The lone tryptophan in this chain of bacterial fructose-6-phosphate aldolase sits on a helix, in a hydrophobic patch beside a strand that pairs with a 79-residue minibinder.

Target sequence: MVNVTLCFSAGQALLAAKAGAAFISPFVGRLDDICLDGLDLIADICTIYNNYEFKTEVLVASVRNPVHIIESAKMGADVATCPPNVIRQLYKHPLTDKGLAAFVEDWKNTGQSIL

Starting binder sequence: GNERTLEFPSAEAALERFGKIEVLVFFERDPKTGEISLGLAPMEFRPEVDENGNPILVAIADVSQLSPRQRERAERIFQ

Structure prediction before any mutation:
Amino acid sequence: MVNVTLCFSAGQALLAAKAGAAFISPFVGRLDDICLDGLDLIADICTIYNNYEFKTEVLVASVRNPVHIIESAKMGADVATCPPNVIRQLYKHPLTDKGLAAFVEDWKNTGQSIL
Amino acid sequence: GNERTLEFPSAEAALERFGKIEVLVFFERDPKTGEISLGLAPMEFRPEVDENGNPILVAIADVSQLSPRQRERAERIFQ
């Protein structure tokens, strides 16, 4: 099983999927750092993978803020690696998706430490 | 079990795969309502030593709060 990390372009994601990669890890925040819209990459990858029914899963990395998580979920990404401070920020925004807000509250109630 | 682990030959390798100390967030969408829910699996990195005495880093995810489908996806990530 092959996991392709440090993805910065849709071309890399396409080649990885055709090679049978299990996961592709686009680094959204690092693209933002150089004044590119990293979420555009997430959208392109998800669109390509859906259009051609690739089984490669999208693992979003380099998450910096709640918008990265919310938009990636809406685009159809499968998994994200998320810093604990961004998780905390998600439950501070009461206008998020009802299901998302409820899940964050359940996490707090289990007593499990994010850190 | 309630944990998934993966060994790395260096901290650099682990950081390239998972980043620093992070949480895996699994997205699920209810096909009937469109409601999005999250499965959270907190991670930690534990320094260990392999059979040959070389330092390694073990990534550990707590999958106890994940659904069966989310756990299956976590298993694939930790291969």
């Amino acid at each position: 099983m092959v996991n392709v990390t440090l993805c910065f372009s849709a071309g890399q994601a396409l080649l990885a999927a055709k090679a049978g990669a299990a996961f592709i890890s686009p680094f959204v925040g690092r693209l933002d750092d150089i004044c590119l819209d990293g979420l555009d990459l997430i959208a392109d990858i998800c669109t390509i993978y859906n259009n051609y029914e690739f089984k490669t899963e999208v693992l979003v990395a380099s998450v910096r803020n709640p918008v990265h998580i919310i938009e990636s979920a809406k685009m159809g990404a499968d998994v994200a690696t998320c810093p604990p401070n961004v998780i905390r920020q998600l439950y501070k925004h009461p206008l998020t998706d009802k299901g998302l807000a409820a899940f964050v509250e359940d996490w707090k109630n289990t007593g499990q430490s994010i850190l | 079990g309630n944990e998934r682990t993966l060994e790395f030959p260096s901290a650099e390798a682990a950081l390239e795969r998972f980043g620093k100390i992070e949480v895996l967030v699994f997205f699920e969408r209810d096909p009937k309502t469109g409601e999005i829910s999250l499965g959270l699996a907190p991670m930690e990195f534990r320094p260990e030593v392999d059979e040959n005495g070389n330092p390694i880093l073990v990534a550990i995810a707590d999958v106890s709060q994940l659904s069966p489908r989310q756990r299956e996806r976590a298993e694939r990530i930790f291969q």

The binder's Leu40 rests against that tryptophan, Trp107, while its Val23, Val25 and Phe27 make backbone hydrogen bonds to target Cys82, Ala80 and Asp78. All structures and outcomes here come from calculation, and none from experiment. Each round mutates the parent, meaning the best design so far.

## Round 1

What does V23L + R76V do?

Predicted affinity falls, and the parent stays. On the binder's second strand, Leu23 keeps its backbone bond and reaches target Ile87, while Val76 on the second helix loses target Met1. The binder also shifts, so the cost cannot be assigned to either mutation.

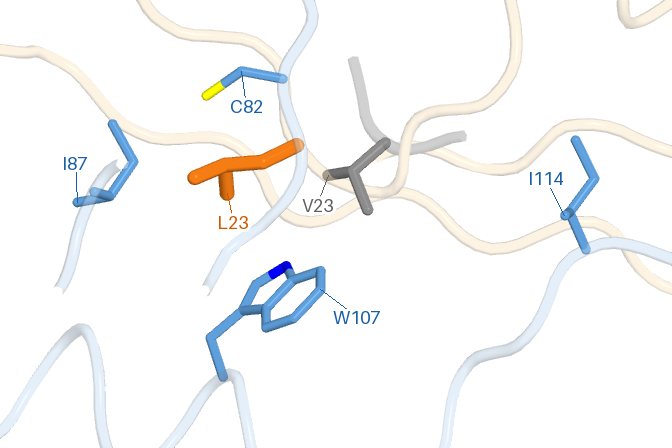
V23L, with the old side chain gray, the new one orange, and target Cys82, Ile87, Trp107 and Ile114 blue. These views use one predicted model apiece and draw its polar contacts as dashes; the text counts only contacts that most of the models share.

## Round 2

How does L40F, on the third strand, compare?

It scores level with the parent and is not kept. Leucine touches target Ile87, Phe103 and Trp107, whereas phenylalanine retains only Ile87. The contacts do not explain why this costs so little.

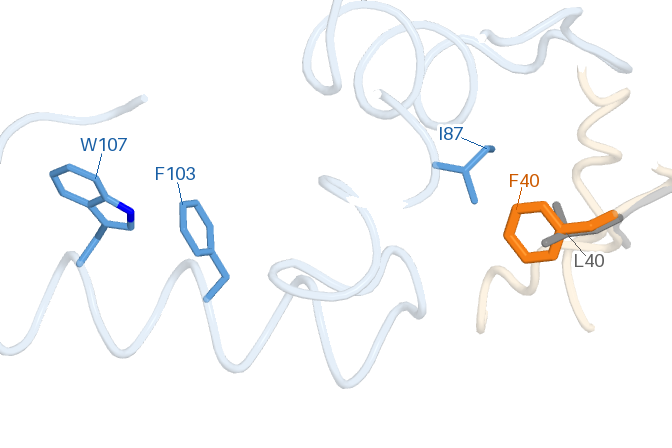
L40F beside target Ile87, Phe103 and Trp107.

## Round 3

What comes of the loop mutations I21Y + Q65N?

The calculation favors the pair, which is carried forward. Tyr21 only grazes target Pro84, as isoleucine does, and position 65 trades faint contact with target Thr110 and Gln112 for Ile114. Such marginal contacts leave the gain unexplained.

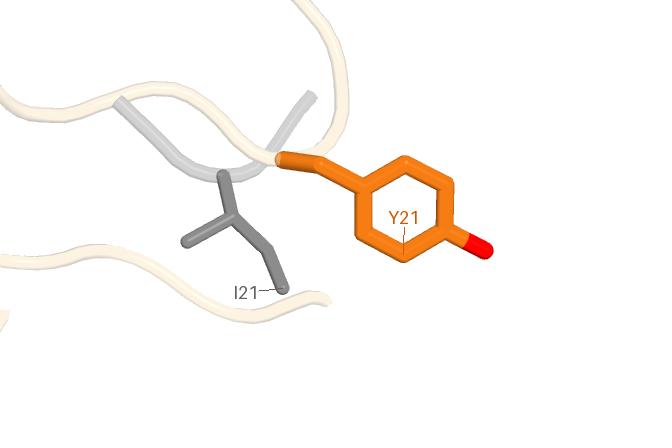
I21Y, with no target residue near enough to draw.

## Round 4

How does I77D + Q79Y fare?

It scores far below the parent and is dropped. No reliable bound arrangement emerges. In the parent, binder Gln79 touches target Met1, and Ile77 on the second helix lies against target Phe23, Leu59 and Val79. A charge in that greasy patch is probably costly, though Tyr79 may contribute.

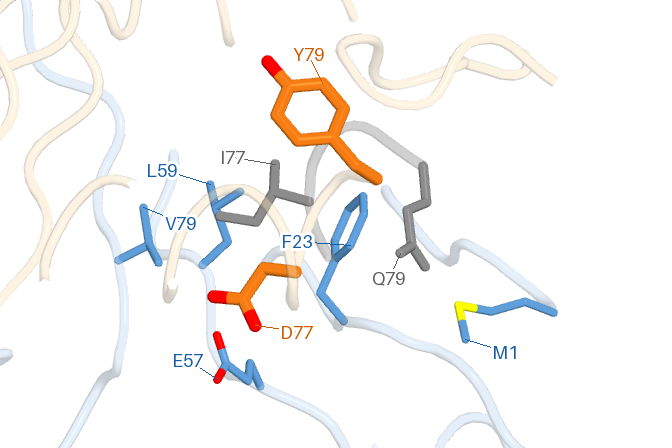
I77D + Q79Y with target Met1, Phe23, Glu57, Leu59 and Val79.

## Round 5

What happens with I77L?

Predicted affinity rises, making this the parent. Leu77 keeps target Phe23 but gives up Leu59 and Val79, so broader contact is not the reason. Leucine stays hydrophobic and may suit the helix better than beta-branched isoleucine.

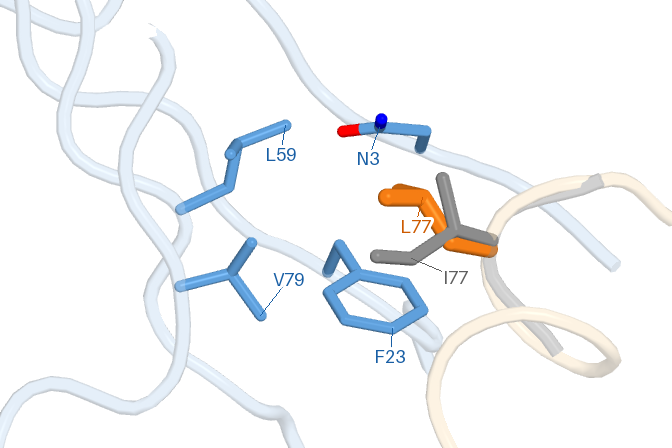
I77L near target Asn3, Phe23, Leu59 and Val79.

## Round 6

Where does R29E + L77I rank?

It is inferior by the score and is discarded. On the second strand, Glu29 loses arginine's light touch on target Ala73 and Lys74, while Ile77 regains target Val79. This agrees with a preference for Leu77, although the charge reversal could also matter.

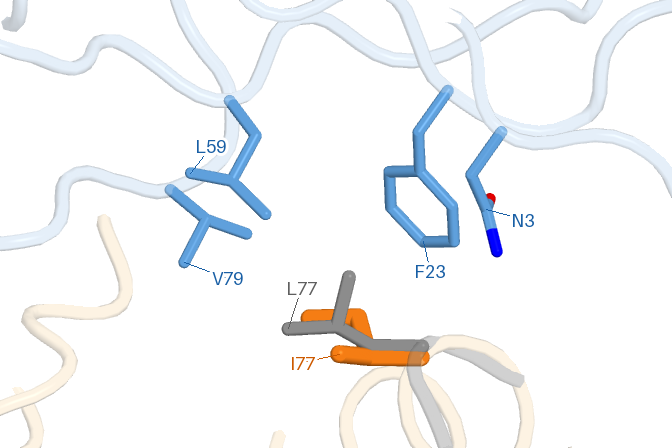
L77I near target Asn3, Phe23, Leu59 and Val79.

## Round 7

What is the effect of E16Q + E22Y?

The variant is expected to be a weaker binder, so the parent stands. Gln16, on the first helix, preserves the contacts with target Thr5 and Leu6. In the following loop, Tyr22 loses glutamate's hydrogen bond to target Thr81, instead pairing with the Cys82 backbone and touching Pro84. The ring may fit this loop poorly, but its effect is not isolated.

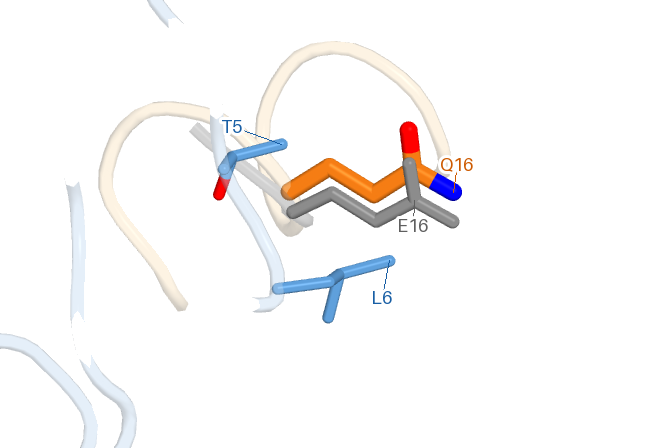
E16Q beside target Thr5 and Leu6.

## Round 8

What follows from E22G?

It scores above the parent and replaces it. Glycine gives up glutamate's close contact with target Thr81, Cys82 and Pro83, and binder Leu40 leaves target Ile87. In exchange, the binder's Phe18 forms a backbone hydrogen bond to Thr81, its Lys20 meets Pro83, and its Tyr21 settles on Pro84. A small, flexible residue plausibly lets its neighbors approach.

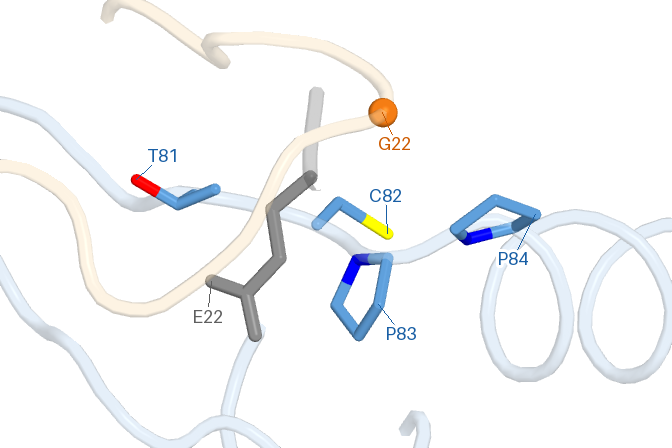
E22G with target Thr81, Cys82, Pro83 and Pro84.

## Round 9

How does the design respond to F18N + N65L?

Predicted affinity falls sharply, and neither mutation is kept. Asn18 loses the bond to target Thr81, while Leu65 reaches target Phe103. The binder shifts, and its first helix loses contacts with target Asn3, Thr5 and Leu6. Phe18 may help position that helix, or Leu65 may draw the binder away.

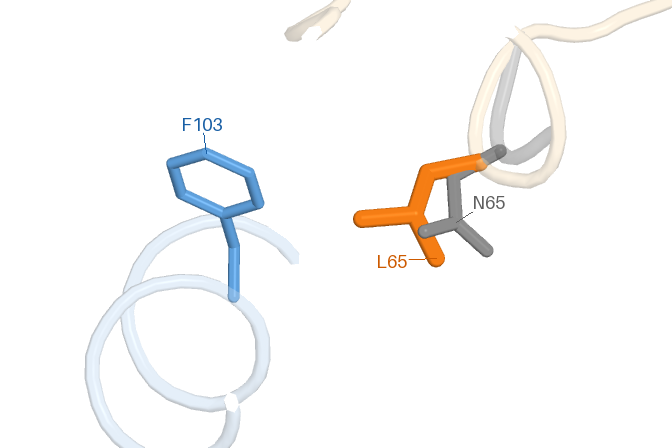
N65L near target Phe103, with the old binder laid onto the new pose.

## Round 10

What about Y21L + L38F?

The calculation disfavors it, leaving the parent in place. On the third strand, Phe38 extends beyond target Phe103 to Ala73, Gly99, Ala102 and Asp106. Meanwhile Leu21 only brushes target Pro84, and binder Lys20 leaves Pro83. The loop's losses may outweigh the added packing.

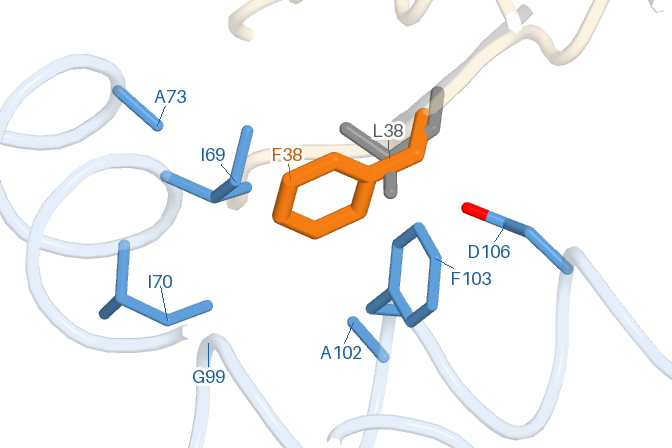
L38F among target residues including Ala73, Gly99, Ala102, Phe103 and Asp106.

## Round 11

What does Y21L + V49T give?

It scores below the parent and is set aside. Third-strand position 49 makes no lasting target contact with either side chain, while Leu21 again loosens the contact with target Pro84. This suggests that an aromatic ring suits the proline better, though Y21L is not tested alone.

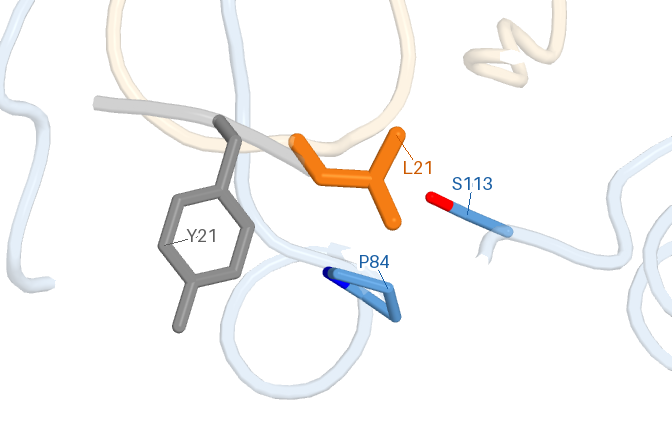
Y21L near target Pro84 and Ser113.

## Round 12

How does M43W, on the third strand, turn out?

It is expected to be a much weaker binder and is rejected. Methionine skims target Thr81, whereas tryptophan finds no stable partner, and binder Lys20 loses target Pro83. These small changes hardly explain so large a drop, but the bulky ring may disturb the binder's own packing.

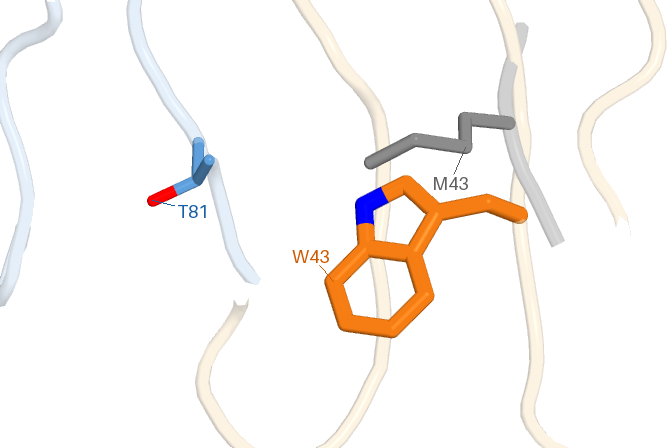
M43W near target Thr81.

## Round 13

What results from R17L + S37R?

Predicted affinity falls, so the parent remains. On the first helix, Leu17 trades target Asn3 for Phe27 and Leu59. On the third strand, Arg37 forms a salt bridge to target Asp106, where serine has no partner. However, the binder shifts and loses contacts with target Thr5, Pro83 and Phe23, which may cost more than the new ones supply.

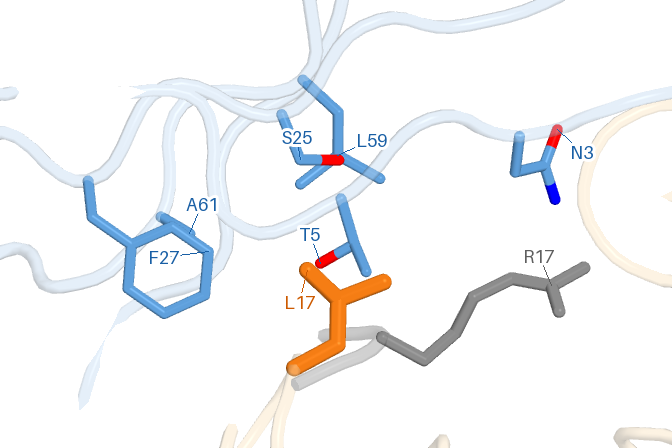
R17L with target Asn3, Thr5, Ser25, Phe27, Leu59 and Ala61.

## Round 14

Where does F18I + L38V stand?

It is strongly disfavored by the calculation and goes no further. Val38 keeps target Phe103 and adds a backbone hydrogen bond to Asp106, but Ile18 loses the bond to target Thr81. Both replacements of Phe18 accompany large drops, suggesting that its ring helps seat the backbone, although each comes with a second mutation.

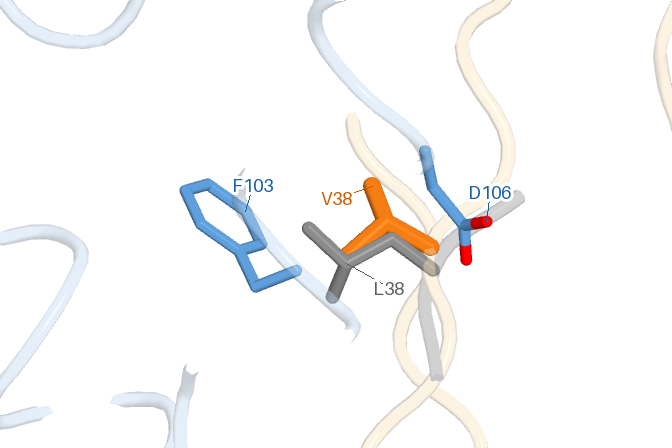
L38V beside target Phe103 and Asp106.

## Round 15

How does A11E + K20D compare?

It is superior by the score and becomes the parent. Position 11, on the first helix, has no lasting target contact before or after, and Asp20 touches target Pro83 as lysine does. Elsewhere, binder Leu77 gains a backbone hydrogen bond to target Asn3. The added negative charge may help, but the contacts single out neither mutation.

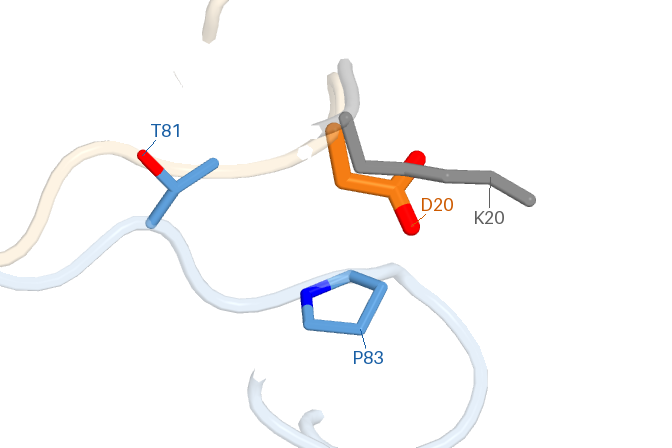
K20D beside target Thr81 and Pro83.

## Round 16

What does R73Y do on the second helix?

Predicted affinity falls, and the parent is retained. Arg73 forms salt bridges with target Glu57 and Asp78 and lies against Phe23 and Val79. Tyrosine merely touches Glu57, and the bond from binder Leu77 to target Asn3 disappears. This acidic spot appears to want a positive charge.

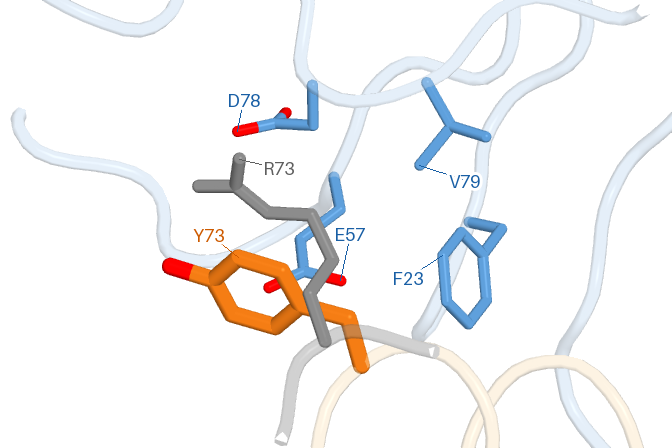
R73Y with target Phe23, Glu57, Asp78 and Val79.

## The resulting design

Which design ranks highest?

The one from round 15 does, scoring far above the start with a confidently predicted interface. It carries A11E + K20D + I21Y + E22G + Q65N + I77L.

Final binder sequence: GNERTLEFPSEEAALERFGDYGVLVFFERDPKTGEISLGLAPMEFRPEVDENGNPILVAIADVSNLSPRQRERAERLFQ

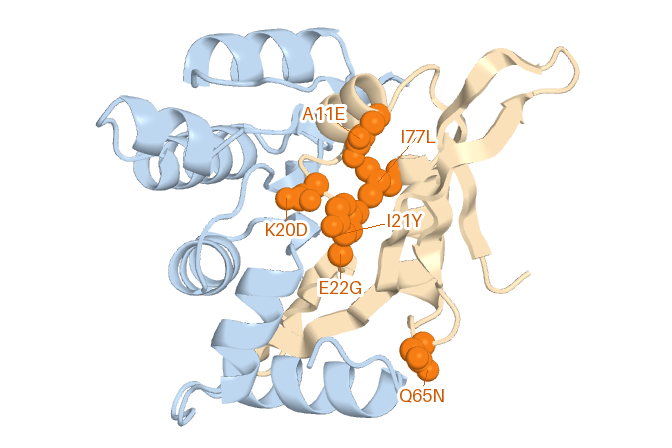
The final complex, with the target pale blue, the binder pale orange, and side chains that differ from the start as orange spheres.

What does this target want from a binder?

The predictions favor a binder strand that pairs through Val23, Val25 and Phe27 with target Cys82, Ala80 and Asp78, with the Phe27 ring against target Ile69 and Ala73. Alongside it, binder Leu38 and Leu40 cover target Phe103 and Trp107, and variants with phenylalanine at either position bring no gain. On the second helix, the preference is for arginine at 73, facing target Glu57 and Asp78, and leucine at 77, against target Phe23. Near target Thr81 through Pro84, it is for glycine at binder position 22 and, judging from paired mutations, phenylalanine at 18 and tyrosine at 21.

The calculation argues against tryptophan at 43 and probably against a charge at 77. It also tends to disfavor variants that gain contacts while loosening the first helix or its following loop.